# Mutating a minibinder against a winged helix-turn-helix regulator

The target was a winged helix-turn-helix transcriptional regulator from Bacillota, or possibly one domain of it.

Target sequence: MQEKFYKQAMLFKAMADANRLLILEYLMDGERCACKILEQLPISQPTLSHHMKILCDCDLVSARKDGKWMHYSINNATFIQLNELLEGYLQKRDTKDDCAI

Starting minibinder, 93 residues: SQALAYAAINGDPEGVTVEEALEEAQRYLKALEQEAATGIGLSDTADAIEWTIDFLEKYIAYAKEKGEDPELIAELEETVQKMKELLAEVRAQ

In silico complex, binder last:
């Protein structure tokens, strides 16, 4: 039970950064190599690798090596899970609370 | 040229030679110094330096265990020390 909420919190923590949201935005168009991402963001390669570690650890992003280049892509299954989580909060049950003693 | 990045993301030092690690670490230090000098995003920069130090120290332990060239290991340790100094400077701002 607590492990489920810990994993959900890790997803929100991973997204709670402007550079990581920008990275995800660039990946919306498909798989991108690290060099192309670095052309679009004012960050260094080690800073990109740090962000990618965070995104990969929670499965928001998948990493693969193709020869000498790192490639990153969005993990759709993880985003489907996140969408289902958010929709769950919108389906809040309207049960009457018995506050009158 | 991205052998260290791949190993660091996977948490696995295997497959990275000490020569590759030293070359990439020296490039990382220079890039992080330039990033820190902008004064923008210093919290991200500090986190990236700390994470890089942590992985490189794990790699150094691995390289020593495997009996890699001690002179190259010493240069890598010096590079890590400079990263620690940079981290302290960034956190002091």

Every structure and binding outcome described here was predicted by computer rather than measured.

## Round 1: A5S/A31S/A48V

The A5S/A31S/A48V change seemed to hurt predicted binding. In the starting binder, Ala5 and Ala31 only grazed the target, while Ala48 rested against target Thr47 and His50. The mutant could not be placed reliably. Branched valine may have crowded that site, but the three mutations were not tested separately.

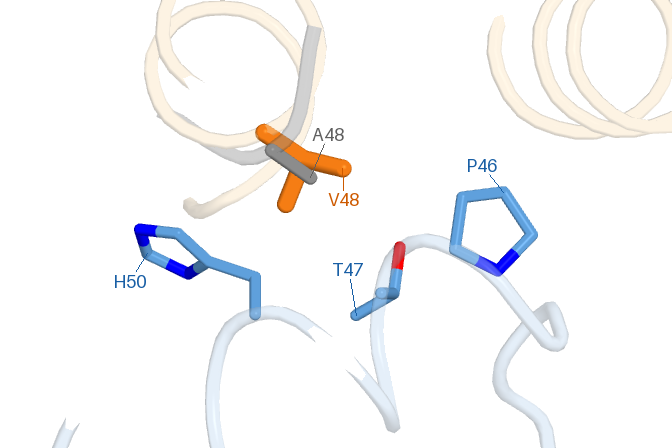
A48V near target Pro46, Thr47 and His50, with the old side chain gray, the new one orange and target residues blue. Here and below, any dashes link polar atoms that lie close in one sampled model; only those that persist from model to model count as bonds in the text.

## Round 2: Y6L/A31I/W51I

Y6L/A31I/W51I probably left the binder holding the target far less tightly, according to the prediction. Binder Tyr6 had lain against target Lys65 and Met70, and binder Trp51 against target Ser49, His50 and Lys53. No dependable complex emerged afterward. Aliphatic side chains may have been poor substitutes for those broad rings, though added bulk at position 31 could also have mattered.

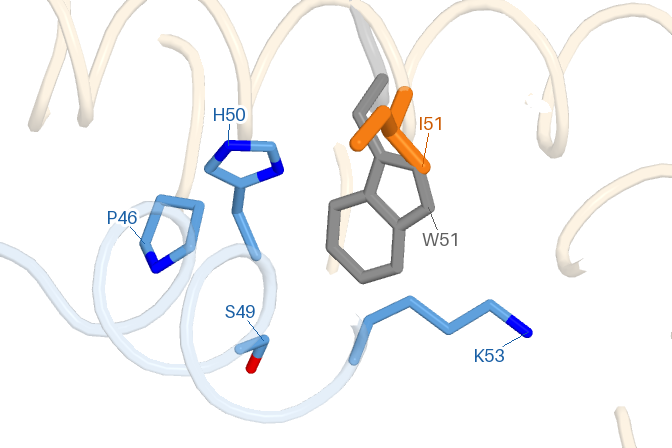
W51I, overlaid on the earlier design's pose, near target Pro46, Ser49, His50 and Lys53.

## Round 3: W51H

W51H made the design a much weaker binder in the model. Tryptophan's packing against target Ser49, His50 and Lys53 gave way to an uncertain binding arrangement. Histidine is also aromatic, but smaller and more polar, so this single mutation suggested that the target helix needed the large surface of the indole ring.

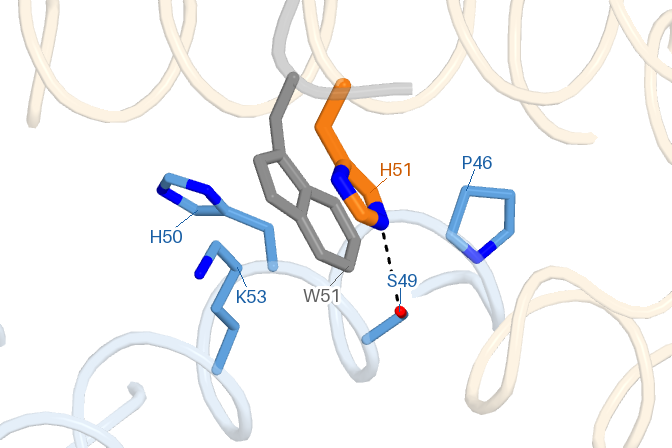
W51H beside target Pro46, Ser49, His50 and Lys53.

## Round 4: Q2N/D44Y/W51F

On this prediction, Q2N/D44Y/W51F would make binding weaker, so the starting design remained the current lead. Binder Gln2 had hydrogen-bonded to the backbone of target Met70, and binder Asp44 to target Asn19 and His51. The mutant's placement was too uncertain to trace contacts. A shorter amide, a bulky tyrosine or a smaller ring at position 51 could each have contributed.

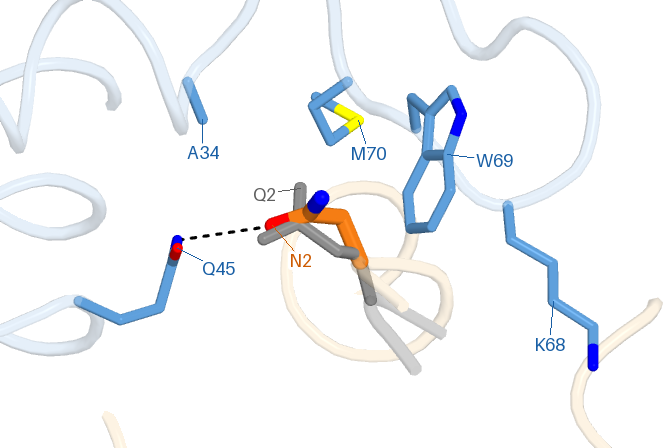
Q2N among target Ala34, Gln45, Lys68, Trp69 and Met70.

## Round 5: D44E

With D44E, predicted affinity improved over the current lead, and the mutation was carried forward. Like aspartate, Glu44 in the binder's third helix hydrogen-bonded to target Asn19 and His51, despite the nearby negative charge of target Asp17. It also packed against target Thr47 and His51. The extra methylene apparently added useful surface while preserving the polar bonds, although binder Asp47 and Ala48 lost their packing against target His50.

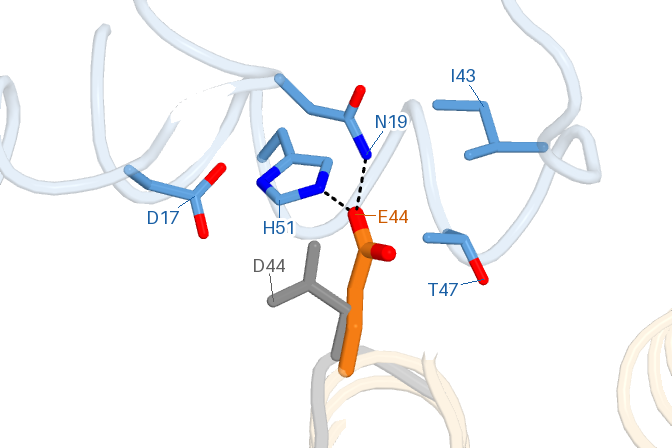
D44E with target Asp17, Asn19, Ile43, Thr47 and His51.

## Round 6: A31E

Versus the current lead, A31E was predicted to bind far worse. Ala31, in the binder's second helix, had only brushed target Ser44 and Pro46, and the glutamate variant found no convincing position on the target. In this sequence context, a long, charged side chain may have been hard to accommodate.

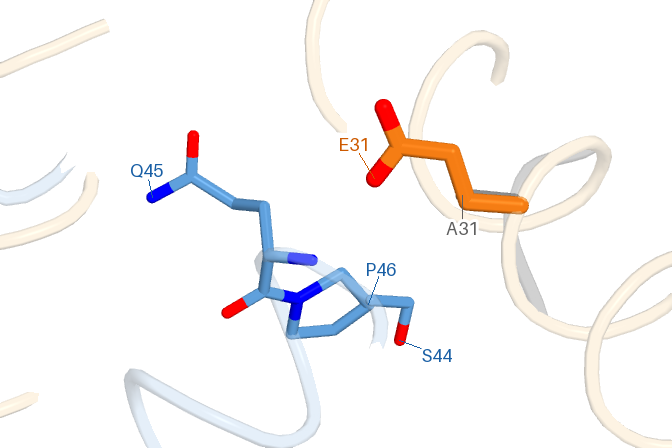
A31E, superimposed on the earlier design's pose, beside target Ser44, Gln45 and Pro46.

## Round 7: G15A/Y28W/E35D

The G15A/Y28W/E35D change appeared to help computed binding, and all three mutations entered the current lead. Binder Trp28 kept tyrosine's contacts with target Gln45 and Pro46 and reached Ser49 too, while binder Ala31 settled against Pro46. The shorter Asp35 still hydrogen-bonded to target Ser44 and Thr47, but lost its packing and its bond to the Ser44 backbone. Binder Gln2 also lost its bond to target Met70.

Ala15, in a binder loop, made no lasting target contact. The larger ring at position 28 plausibly outweighed the losses, but its effect was not isolated.

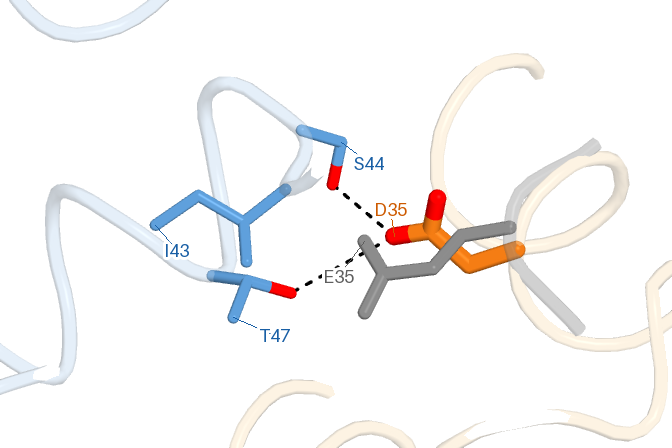
E35D next to target Ile43, Ser44 and Thr47.

## Round 8: S1Y/I9V

S1Y/I9V probably loosened the binder's hold, as modelled. Binder Ser1 had hardly reached target Lys68, whereas tyrosine lay against target Trp69. Ile9, in the binder's first helix, had packed against target Ser49, Lys53, Cys56 and Tyr72. Valine kept Ser49 and Cys56 and made a backbone hydrogen bond to Lys53, but its reduced packing may have cost more than the terminal tyrosine added.

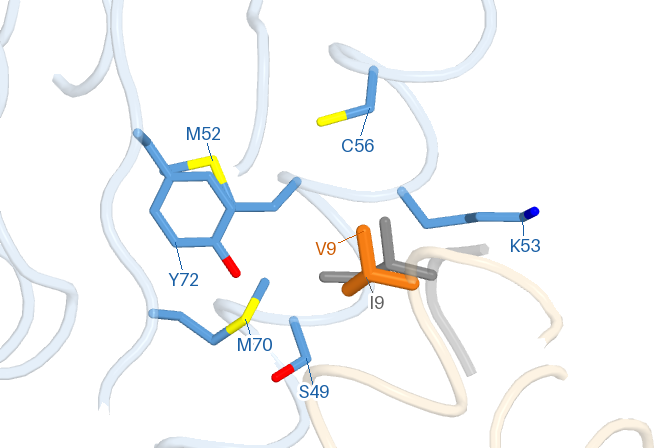
I9V among target Ser49, Met52, Lys53, Cys56, Met70 and Tyr72.

## Round 9: W28L

W28L left the design a far weaker predicted binder. Binder Trp28 had covered target Gln45, Pro46 and Ser49, and with leucine the complex was no longer well defined. Both tyrosine and tryptophan had fitted here, suggesting that an aromatic face against the proline ring mattered more than hydrophobicity alone.

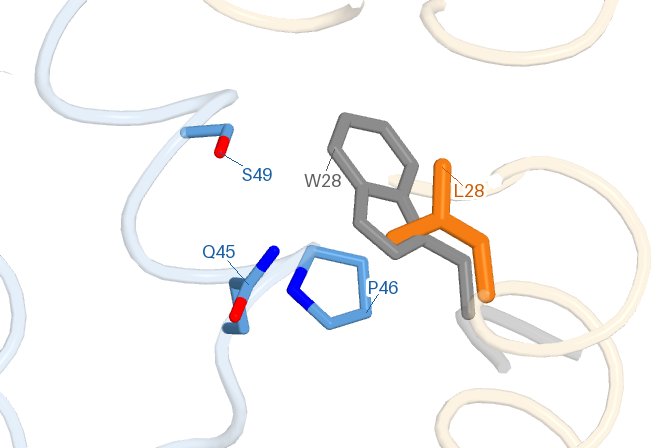
W28L facing target Gln45, Pro46 and Ser49.

## Round 10: Q34E

By this prediction, Q34E would leave binding about the same, and it was not kept. Neither glutamine nor glutamate at this position in the binder's second helix made persistent contact with the target, which likely explained why the added charge mattered so little.

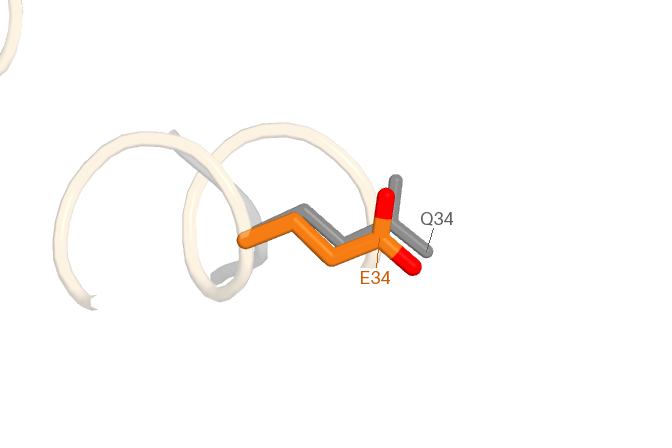
Q34E, with no target residue close enough to be drawn.

## Round 11: A3P

With A3P, computed affinity fell far below that of the current lead. Binder Ala3 had only skimmed target Lys65, and proline made no stable contact, so the contacts did not explain a loss this large. Proline restricts the backbone and may have altered the start of the first helix, beside binder Gln2.

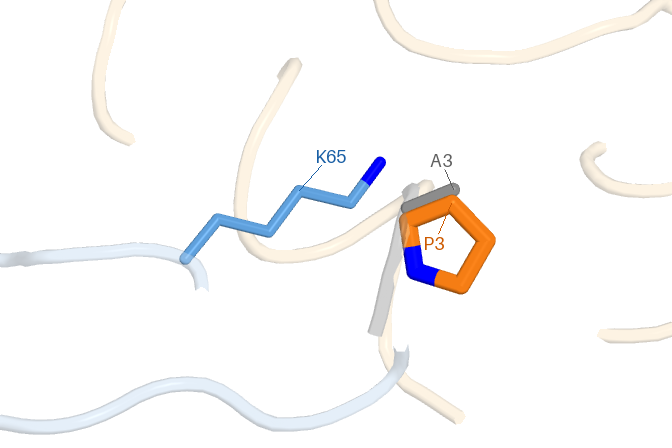
A3P near target Lys65.

## Round 12: A31E/D35E

Against the current lead, A31E/D35E was predicted to bind better, and both mutations were kept. Binder Glu31 retained alanine's packing against target Pro46 and added a hydrogen bond to the backbone of target Gln45. Restored Glu35 regained its bond to the target Ser44 backbone and its packing against Ser44 and Thr47. Binder Gln2 again bonded to target Met70.

This design differed from the round 6 variant only by Ala15 and Trp28. Perhaps tryptophan, one helical turn away, helped Glu31 fit. A mutation rejected once can be worth retesting after its neighbours change.

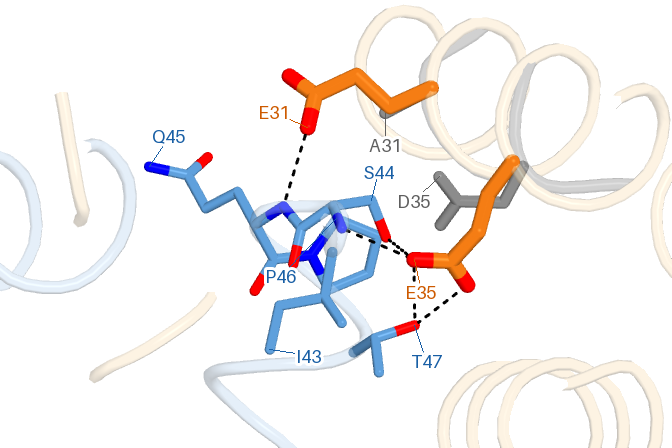
D35E and A31E along target Ile43, Ser44, Gln45, Pro46 and Thr47.

## Round 13: E31Y/A48R/W51F

The E31Y/A48R/W51F change seemed to hurt modelled binding badly. It removed the carboxylate that had bonded to target Gln45, put a long arginine where alanine had met target Thr47, and shrank the ring beside target His50. No trustworthy arrangement resulted, and the damage could not be assigned to one mutation.

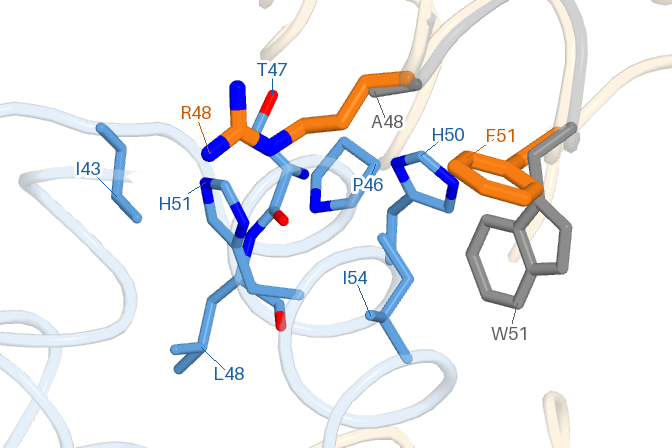
W51F and A48R, overlaid on the earlier design's pose, with target Ile43, Pro46, Thr47, Leu48, His50, His51 and Ile54.

## Round 14: T45D/A48S

T45D/A48S probably left the binder gripping far less tightly, judging by the model. Binder Ser48 kept alanine's contact with target Thr47 and added packing and a hydrogen bond to target His50. Binder Thr45 had grazed Thr47, whereas aspartate found no steady partner.

Elsewhere, binder Gln2 lost its bond to target Met70, binder Glu44 came off target Thr47, and binder Trp28 traded target Ser49 for Gln45. A local gain may thus have come with a poorer overall fit, or the extra negative charge beside Glu44 may have been unfavorable.

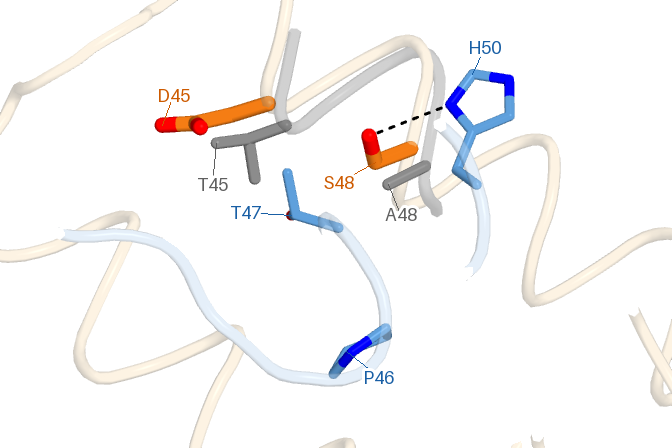
A48S and T45D near target Pro46, Thr47 and His50.

## Round 15: E31T

E31T produced a much weaker binder in the calculation. Glutamate had bonded to the backbone of target Gln45 and packed against Pro46, but threonine made only glancing contact with target Ser44 and Pro46. Binder Gln2 also lost its bond to target Met70, and binder Glu35 its packing against target Thr47. Threonine was presumably too short to replace glutamate, and its branching suits helices less well.

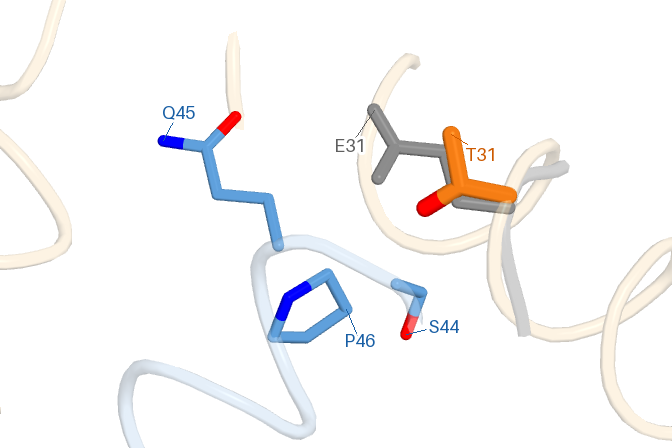
E31T beside target Ser44, Gln45 and Pro46.

## Round 16: Q2L/E44Q

On this prediction, Q2L/E44Q would make binding far weaker. Binder Leu2 packed against target Gln45, Lys68, Trp69 and Met70, but lacked the hydrogen bonds Gln2 had made with the Lys68 and Met70 backbones. Binder Gln44 still bonded to target Asn19 and His51 and removed the like-charge pairing with Asp17, yet lost packing against Thr47. Those apparent gains did not seem to repay the losses, though either mutation could have been responsible.

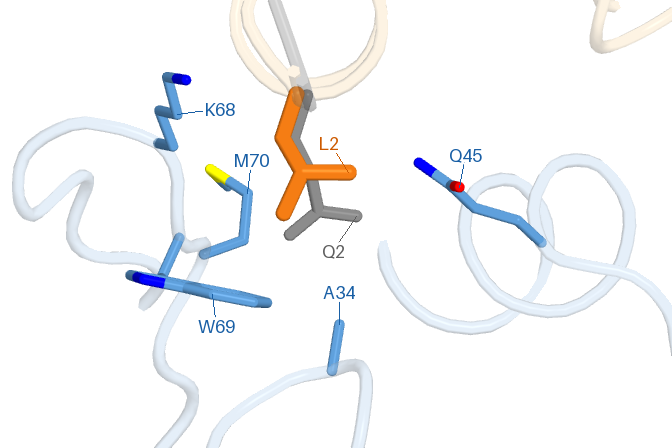
Q2L among target Ala34, Gln45, Lys68, Trp69 and Met70.

## Round 17: Y6D/A8R/E35K

With Y6D/A8R/E35K, expected affinity dropped sharply relative to the current lead. The binder lost the ring that had lain against target Lys65 and Met70, gained an arginine near positively charged target Lys53, and lost the carboxylate that had bonded to target Ser44 and Thr47. Its position on the target became unreliable, and each mutation was a plausible cause.

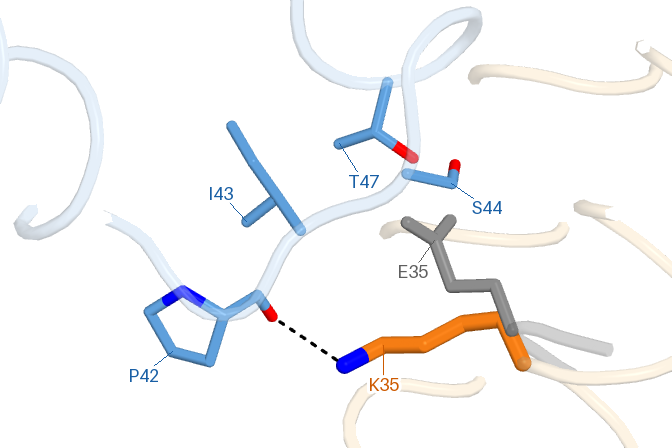
E35K next to target Pro42, Ile43, Ser44 and Thr47.

## The final design

The round 12 design was the best overall, with far better predicted binding than the start and a confidently modelled interface. It carried G15A/Y28W/A31E/D44E, position 35 having returned to glutamate.

Final sequence: SQALAYAAINGDPEAVTVEEALEEAQRWLKELEQEAATGIGLSETADAIEWTIDFLEKYIAYAKEKGEDPELIAELEETVQKMKELLAEVRAQ

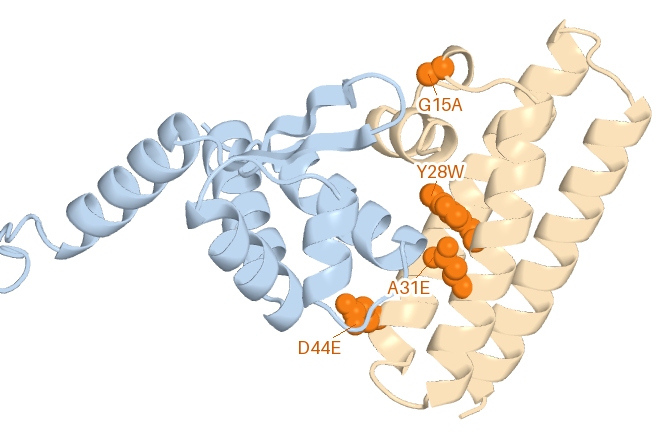
The whole final complex, with the target pale blue, the binder pale orange and side chains that differ from the start as orange spheres.

## What this target wants from a binder

The predictions favored broad aromatic side chains against the target helix running from Gln45 to Lys53. Binder Trp28 covered target Pro46 and Ser49, with binder Leu32 also meeting Pro46, while binder Trp51 covered target Ser49, His50 and Lys53. Every variant that replaced Trp51 fared worse.

Around these rings, the models favored glutamates long enough to both pack and accept hydrogen bonds. Binder Glu35 engaged target Ser44 and Thr47, and binder Glu44 engaged target Asn19 and His51. Binder Glu31 reached the target Gln45 backbone, but was favored only once Ala15 and Trp28 were present. Toward the target's strands, the preferred binder kept polar Gln2 and aromatic Tyr6 at Met70, and hydrophobic Ile9 at Tyr72.

The predictions argued against leucine at binder position 28, histidine at 51, threonine at 31 and proline at 3. More tentatively, since these came in combinations, they disfavored enlarging Ala48, shortening Ile9, replacing Gln2 or Tyr6, and reversing the charge of Glu35.